Q: The target is a cupin domain-containing protein from Myxococcia, with this sequence: MADGGSDKPGESRGALGPIATKVLYEDERVRIWDQLIEPGETTGPHHHALPYALVTVEGAPLDVIPVEGFPMMHGSETLSVDLPDRTASVLEAGSYEDARNTGDRPYRAILVEFKQAAQADA

The starting nanobody, numbered sequentially along its chain, is: QVQLVQSGGGLVQAGGSLRLSCAASVRIDNALRIGWYRQAPGKQRELVADILTGDIPTYADSGKGRFTISRDNAKNTVYLQMNRLKPEDTAVYYCHALFPGNPKIEAWGQGTQVTVSS

Modelled complex:
Amino acid sequence: MADGGSDKPGESRGALGPIATKVLYEDERVRIWDQLIEPGETTGPHHHALPYALVTVEGAPLDVIPVEGFPMMHGSETLSVDLPDRTASVLEAGSYEDARNTGDRPYRAILVEFKQAAQADA
Amino acid sequence: QVQLVQSGGGLVQAGGSLRLSCAASVRIDNALRIGWYRQAPGKQRELVADILTGDIPTYADSGKGRFTISRDNAKNTVYLQMNRLKPEDTAVYYCHALFPGNPKIEAWGQGTQVTVSS
């Protein structure tokens, strides 16, 4: 995770929180998260400091919302994405975003962050 | 070099439809992202729609429900079908792709003017 101060809850430029719900596993090469977003709820504003895989277990329509006060990676508009069950995507680091479940069922995903700086290259 | 060659666009009356095409000089089936941005006068370039890995489309709110992104991997071509066009859709539309690599390989199309008249 980039040490940017602004990633801490309650820091200036808005409160950035964790990228997902619960860390399931972590070592020097990966951090693996469980993510649950109930209908109508959000992840909260967060920053993807590492590239990651997003594996959707139980899909939902999501709105990906720009975070006020941070650079707009893809522009200033909210983006809509329908994520089917049991899909996977690989995504770049850098985004500042919030995500809202706009569907009527829980959204659950596994996120696998790839740690460049923490990998043991011996 | 990856080249993205755009076609389509032009002048259309409000309520009309246009289909934008973007042909790549390389195969697109392994693109990390491929899709469309637009830039209206005095505004920043904004994502309109793209397709992520896993064949997952993403749409900006301004075109949601009216625009459909699709691709034909056999033709190395991505399409944006734009229906029920509004004057607010007037902009230069750019095809954009990001491919695996170190560094990742980014390409932009030449731009296509879309003008929607009242």

A: All structures and binding effects here are computed, and only experiments could confirm them.

Q: With the starting design as the reference, what do L52V, I56V and T58P in its CDR2 do?

A: They are predicted to destabilize the complex greatly. In the reference, these positions rest against the target's L91, L83 and L79, respectively. The mutant has no reliable placement; shorter side chains may miss those leucines, and proline may distort the backbone.

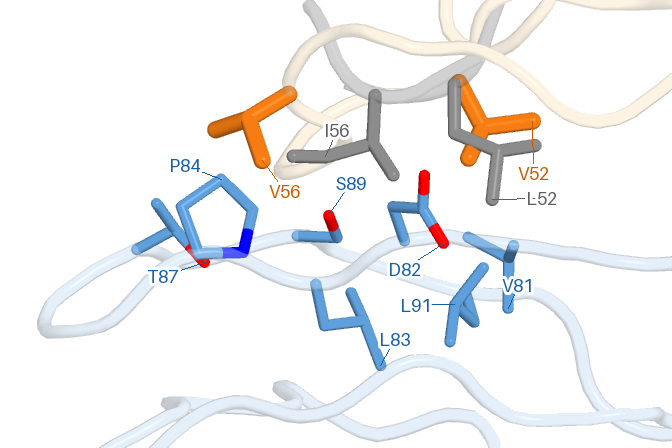
I56V and L52V overlaid on the reference pose near target L83 and L91, with old side chains gray, new ones orange and target residues blue. Here and below, any dashes link polar atoms that lie close in one sampled model; a bond that most other predictions lack is treated as absent in the text.

Q: What about L52P with T53G?

A: This mutant is a far poorer predicted binder. The binder's T53 hydrogen-bonds to target S89 and V90, and proline beside a flexible glycine could unsettle that geometry. No dependable pose emerges to confirm it.

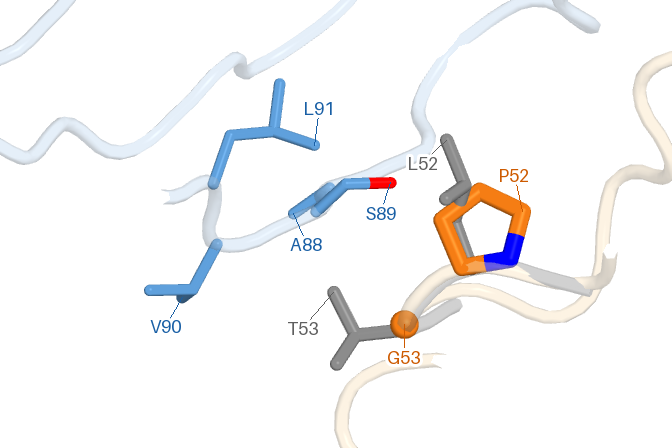
T53G and L52P overlaid near target S89, V90 and L91.

Q: And L52V, T58V and Y59E?

A: By the score, the mutant is far inferior, and its position is uncertain. The binder's Y59 pairs backbone to backbone with target S80. Glutamate could keep that bond in principle, so the cause is unclear.

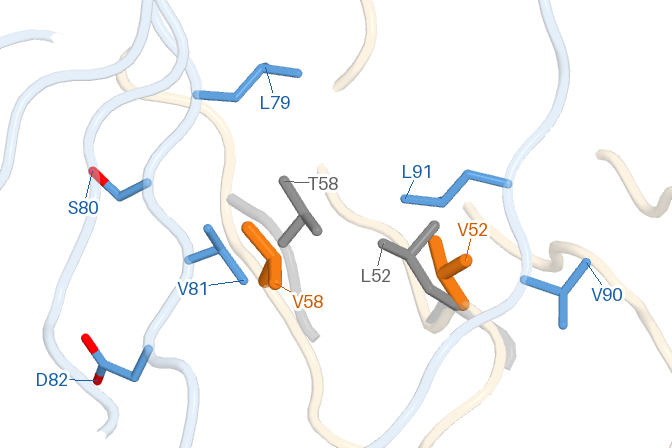
L52V and T58V overlaid near target L79 and L91.

Q: How do G101L and N102R in CDR3 fare?

A: They are predicted to stabilize the complex, and this mutant becomes the reference. Neither position had a steady contact, and now R102 only grazes target Q119. Elsewhere, the binder's L32 gains contact with target V90, while its R33 stops leaning on H74. Replacing glycine may stiffen the loop, but the contacts do not clearly explain the gain.

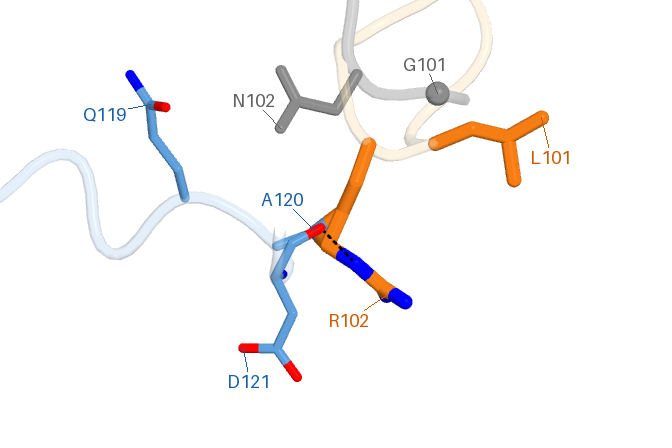
N102R and G101L with target Q119, A120 and D121.

Q: What follows from L52K, R102K and K104F?

A: The result is a much poorer predicted binder, with no trustworthy pose. Lysine brings charge to where the binder's L52 meets the nonpolar target L91, a plausible mismatch. The two CDR3 residues only brushed the target.

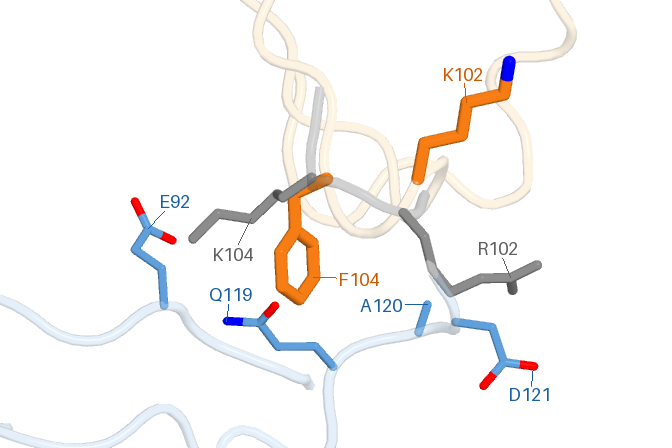
R102K and K104F overlaid near target E92 and Q119.

Q: How about I56D, T58F and Y59R?

A: Together they are predicted to destabilize the complex severely. The binder's I56 lies against target L83 and P84, a greasy surface that probably suits aspartate badly. With the docking unresolved, the other changes remain suspects too.

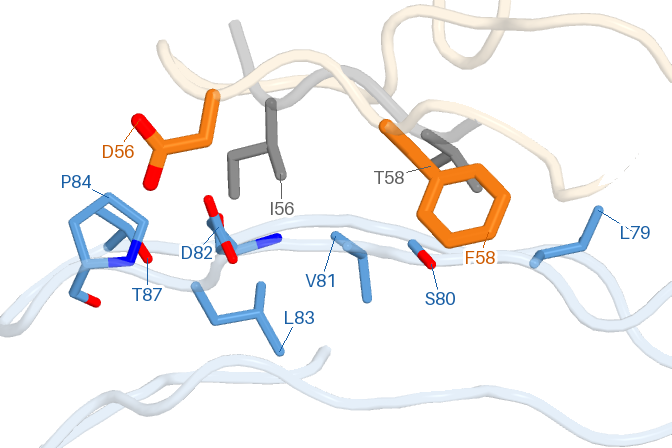
I56D and T58F overlaid near target L79, L83 and P84.

Q: What do L32G, L52P and Y59T do?

A: They make the mutant far inferior by the score. Glycine removes the CDR1 side chain touching target V90, and proline replaces the one touching L91. Losing both could loosen this patch, though the new pose is too uncertain to tell.

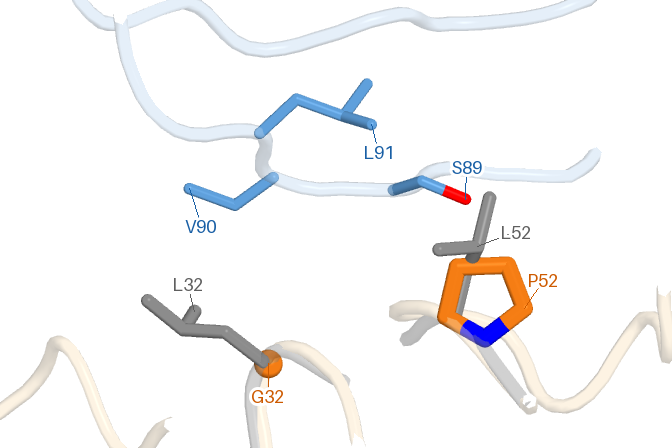
L52P and L32G overlaid near target V90 and L91.

Q: And L32M, T53K and T58N?

A: A far poorer predicted binder results, without a settled placement. Methionine stays nonpolar, but lysine may fit badly by target S89, and asparagine offers little to target L79.

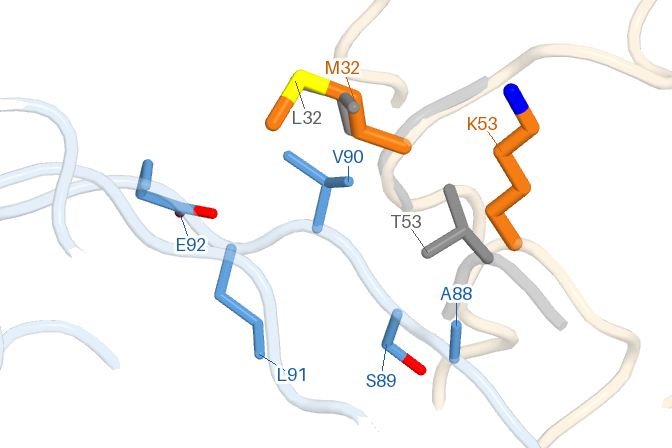
T53K and L32M overlaid near target S89 and V90.

Q: What happens with T58Y and R102H?

A: The pair is predicted to destabilize the complex sharply, and the pose becomes unreliable. The binder's R102 hardly reached the target, so crowding of target L79 by the tyrosine ring is one possible cause.

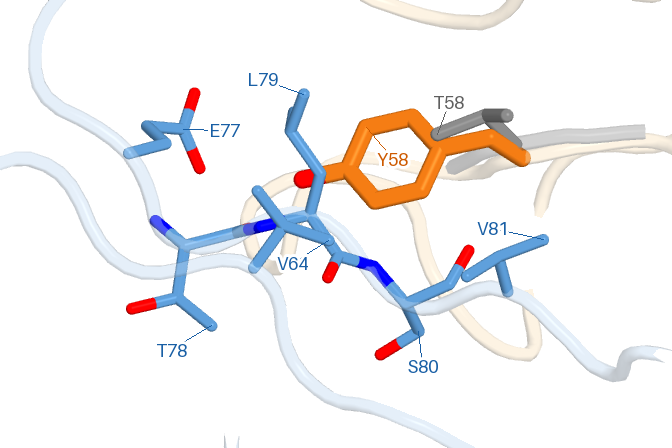
T58Y overlaid near target L79, S80 and V81.

Q: How do L52I, I56N and R102W compare with the reference?

A: The mutant is much inferior by the score and cannot be placed with confidence. Isoleucine preserves the nonpolar character facing target L91, whereas asparagine gives it up beside L83 and P84. Tryptophan adds bulk at the rim.

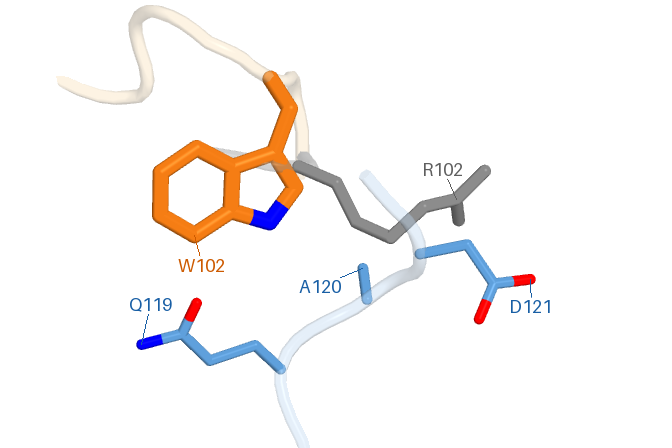
R102W overlaid near target Q119, A120 and D121.

Q: What about T53A, I56T and K104F?

A: This is a far poorer predicted binder, with no clear binding mode. Alanine removes the binder's hydroxyl near target S89 and V90. Threonine keeps isoleucine's branching but offers L83 less nonpolar surface.

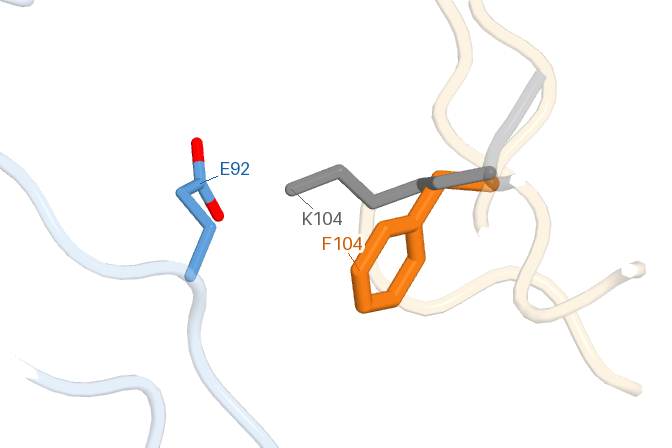
K104F overlaid near target E92.

Q: And R33L with R102K?

A: These changes are predicted to destabilize the complex greatly. In the reference, the binder's R33 hydrogen-bonds to target H74 and forms a salt bridge with E92. Leucine can do neither, which may explain why no firm pose appears.

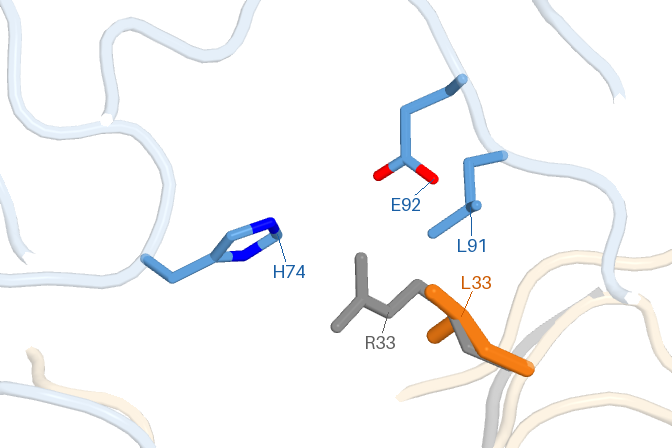
R33L overlaid near target H74, L91 and E92.

Q: What do R33Y, T53Y and Y59H give?

A: They give a mutant far inferior by the score, with uncertain docking. Tyrosine cannot supply the binder's charge for target E92, and a ring at position 53 may crowd S89 and V90.

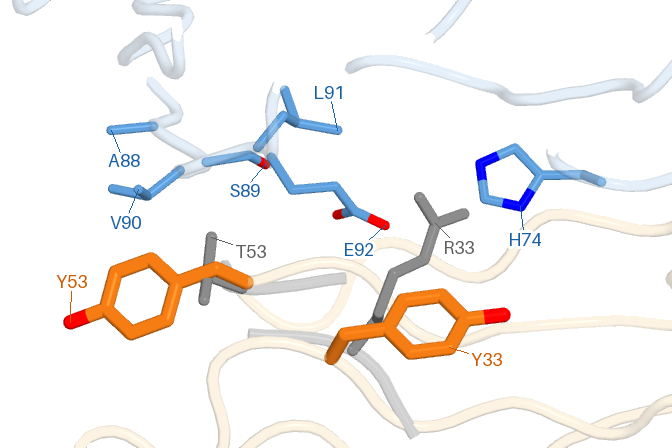
T53Y and R33Y overlaid near target H74, S89 and E92.

Q: How does T53M with T58K fare?

A: It is a much poorer predicted binder and lacks a credible pose. Two compact threonines become long side chains, plausibly disturbing the hydrogen bonds to target S89 and V90 and putting charge beside L79.

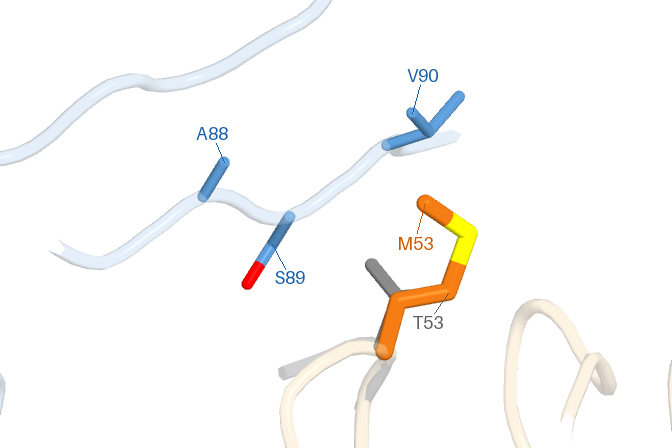
T53M overlaid near target A88, S89 and V90.

Q: What about P57K, T58I and K104P?

A: The combination is predicted to destabilize the complex strongly. The binder's K57 gains a backbone bond to target D82, I58 reaches V81 as well as L79, T53 adds a bond to S89, and K64 pairs with D63. However, P104 has no steady contact, and the binder loses its L32 contact with V90, its Y37 bond to H74 and its E46 contact with G75. Moving prolines may shift the loops enough to outweigh the gains.

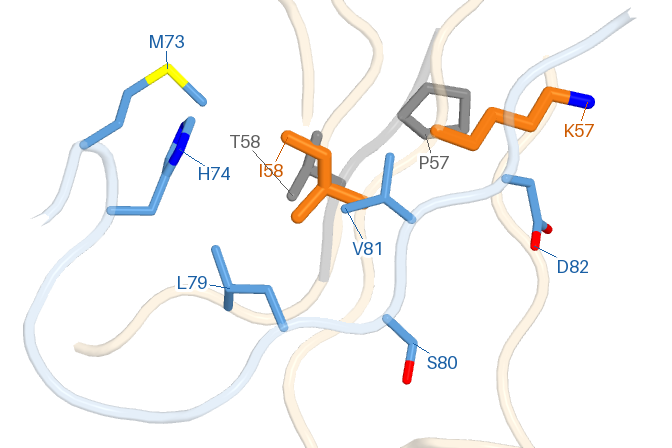
T58I and P57K with target L79, V81 and D82.

Q: And I56V with R102N?

A: By the score it is far inferior, with no dependable placement. Valine trims just one carbon from the binder's contact with target L83 and P84, while asparagine restores the starting residue. Neither obviously explains so large a drop.

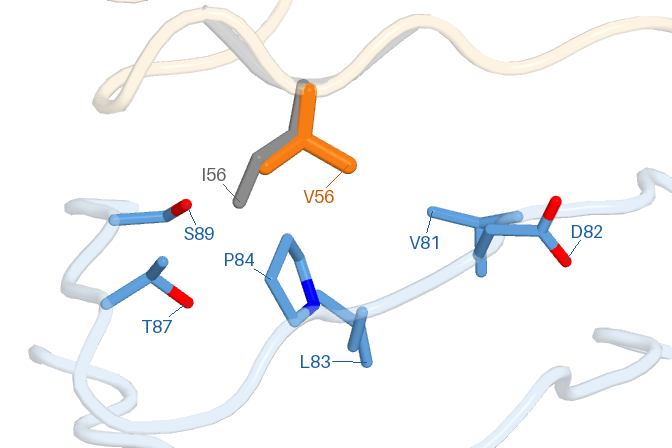
I56V overlaid near target L83 and P84.

Q: What do L52I, T58I and L98M do?

A: They yield a better predicted binder, which becomes the reference. The binder's I52 still meets target L91, and I58 spans L79 and V81, a nonpolar pair that should suit isoleucine. M98 lacks leucine's contact with target E92, and L32 leaves V90. Both isoleucines also appear in poorer mutants, so the accompanying changes matter.

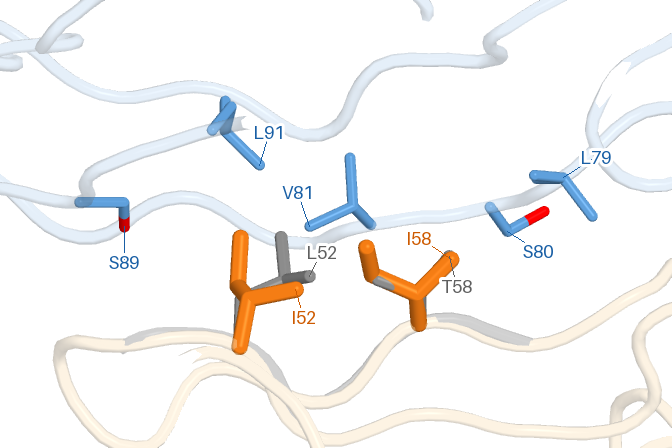
T58I and L52I with target L79, V81 and L91.

Q: How about R33T, I56Q and P57R?

A: They are predicted to destabilize the complex severely, leaving the pose in doubt. The binder's R33 and P57 only skim the target in this reference, but I56 sits against L83 and P84, where polar glutamine probably fits less well.

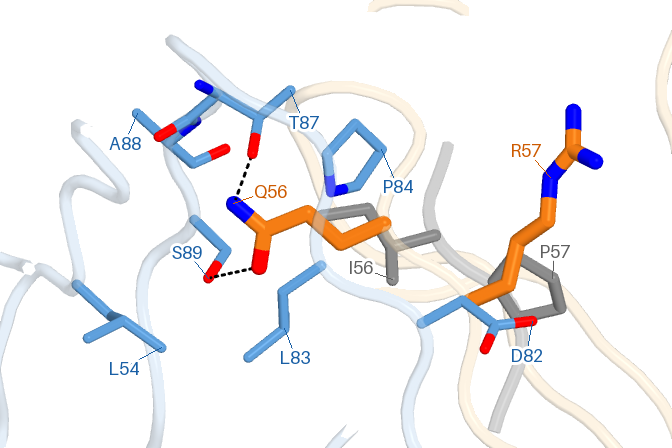
I56Q and P57R overlaid near target D82, L83 and P84.

Q: And I52L, F99R and K104D?

A: This mutant is superior by the score and becomes the reference. The restored L52 keeps contact with target L91, while positions 99 and 104 have no steady partner before or after. The binder's P100 now settles against target V90 and L91, and T53 gains a bond to S89. The new charges may reshape CDR3, though no single change can take the credit.

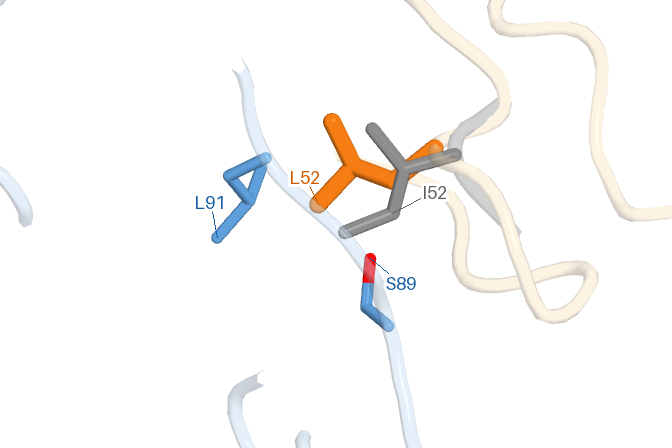
I52L with target S89 and L91.

Q: Which design is best overall?

A: That last mutant, a far better predicted binder than the start, with a confidently modelled interface. It carries T58I, L98M, F99R, G101L, N102R and K104D: QVQLVQSGGGLVQAGGSLRLSCAASVRIDNALRIGWYRQAPGKQRELVADILTGDIPIYADSGKGRFTISRDNAKNTVYLQMNRLKPEDTAVYYCHAMRPLRPDIEAWGQGTQVTVSS

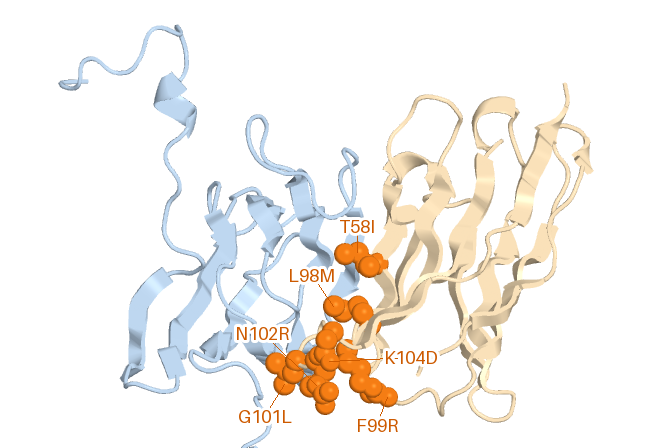
The whole final complex, with the target pale blue, the binder pale orange and side chains that differ from the start as orange spheres.

Q: What does this target want from a binder?

A: The predictions favor nonpolar side chains on its exposed strands: the binder's L52 against target L91, I56 against L83, and I58 across L79 and V81. In the final model, CDR3 extends this cover, with P100 on V90 and L91, L101 on P51, V90 and F114, and M98 against E92.

They also favor keeping the polar anchors: the binder's R33 for target E92, and a compact T53 for S89 and V90. Its Y59 and D61 pair through the backbone with target S80 and T78, while framework residues Y37, E46, L47, S62 and K64 hold the stretch from H74 to S80.

The predictions disfavor replacing R33, T53, I56 or Y59, putting proline or charge at 52 or 58, and placing rings at 58. Because changes always come in groups, these warnings are inferences about individual residues.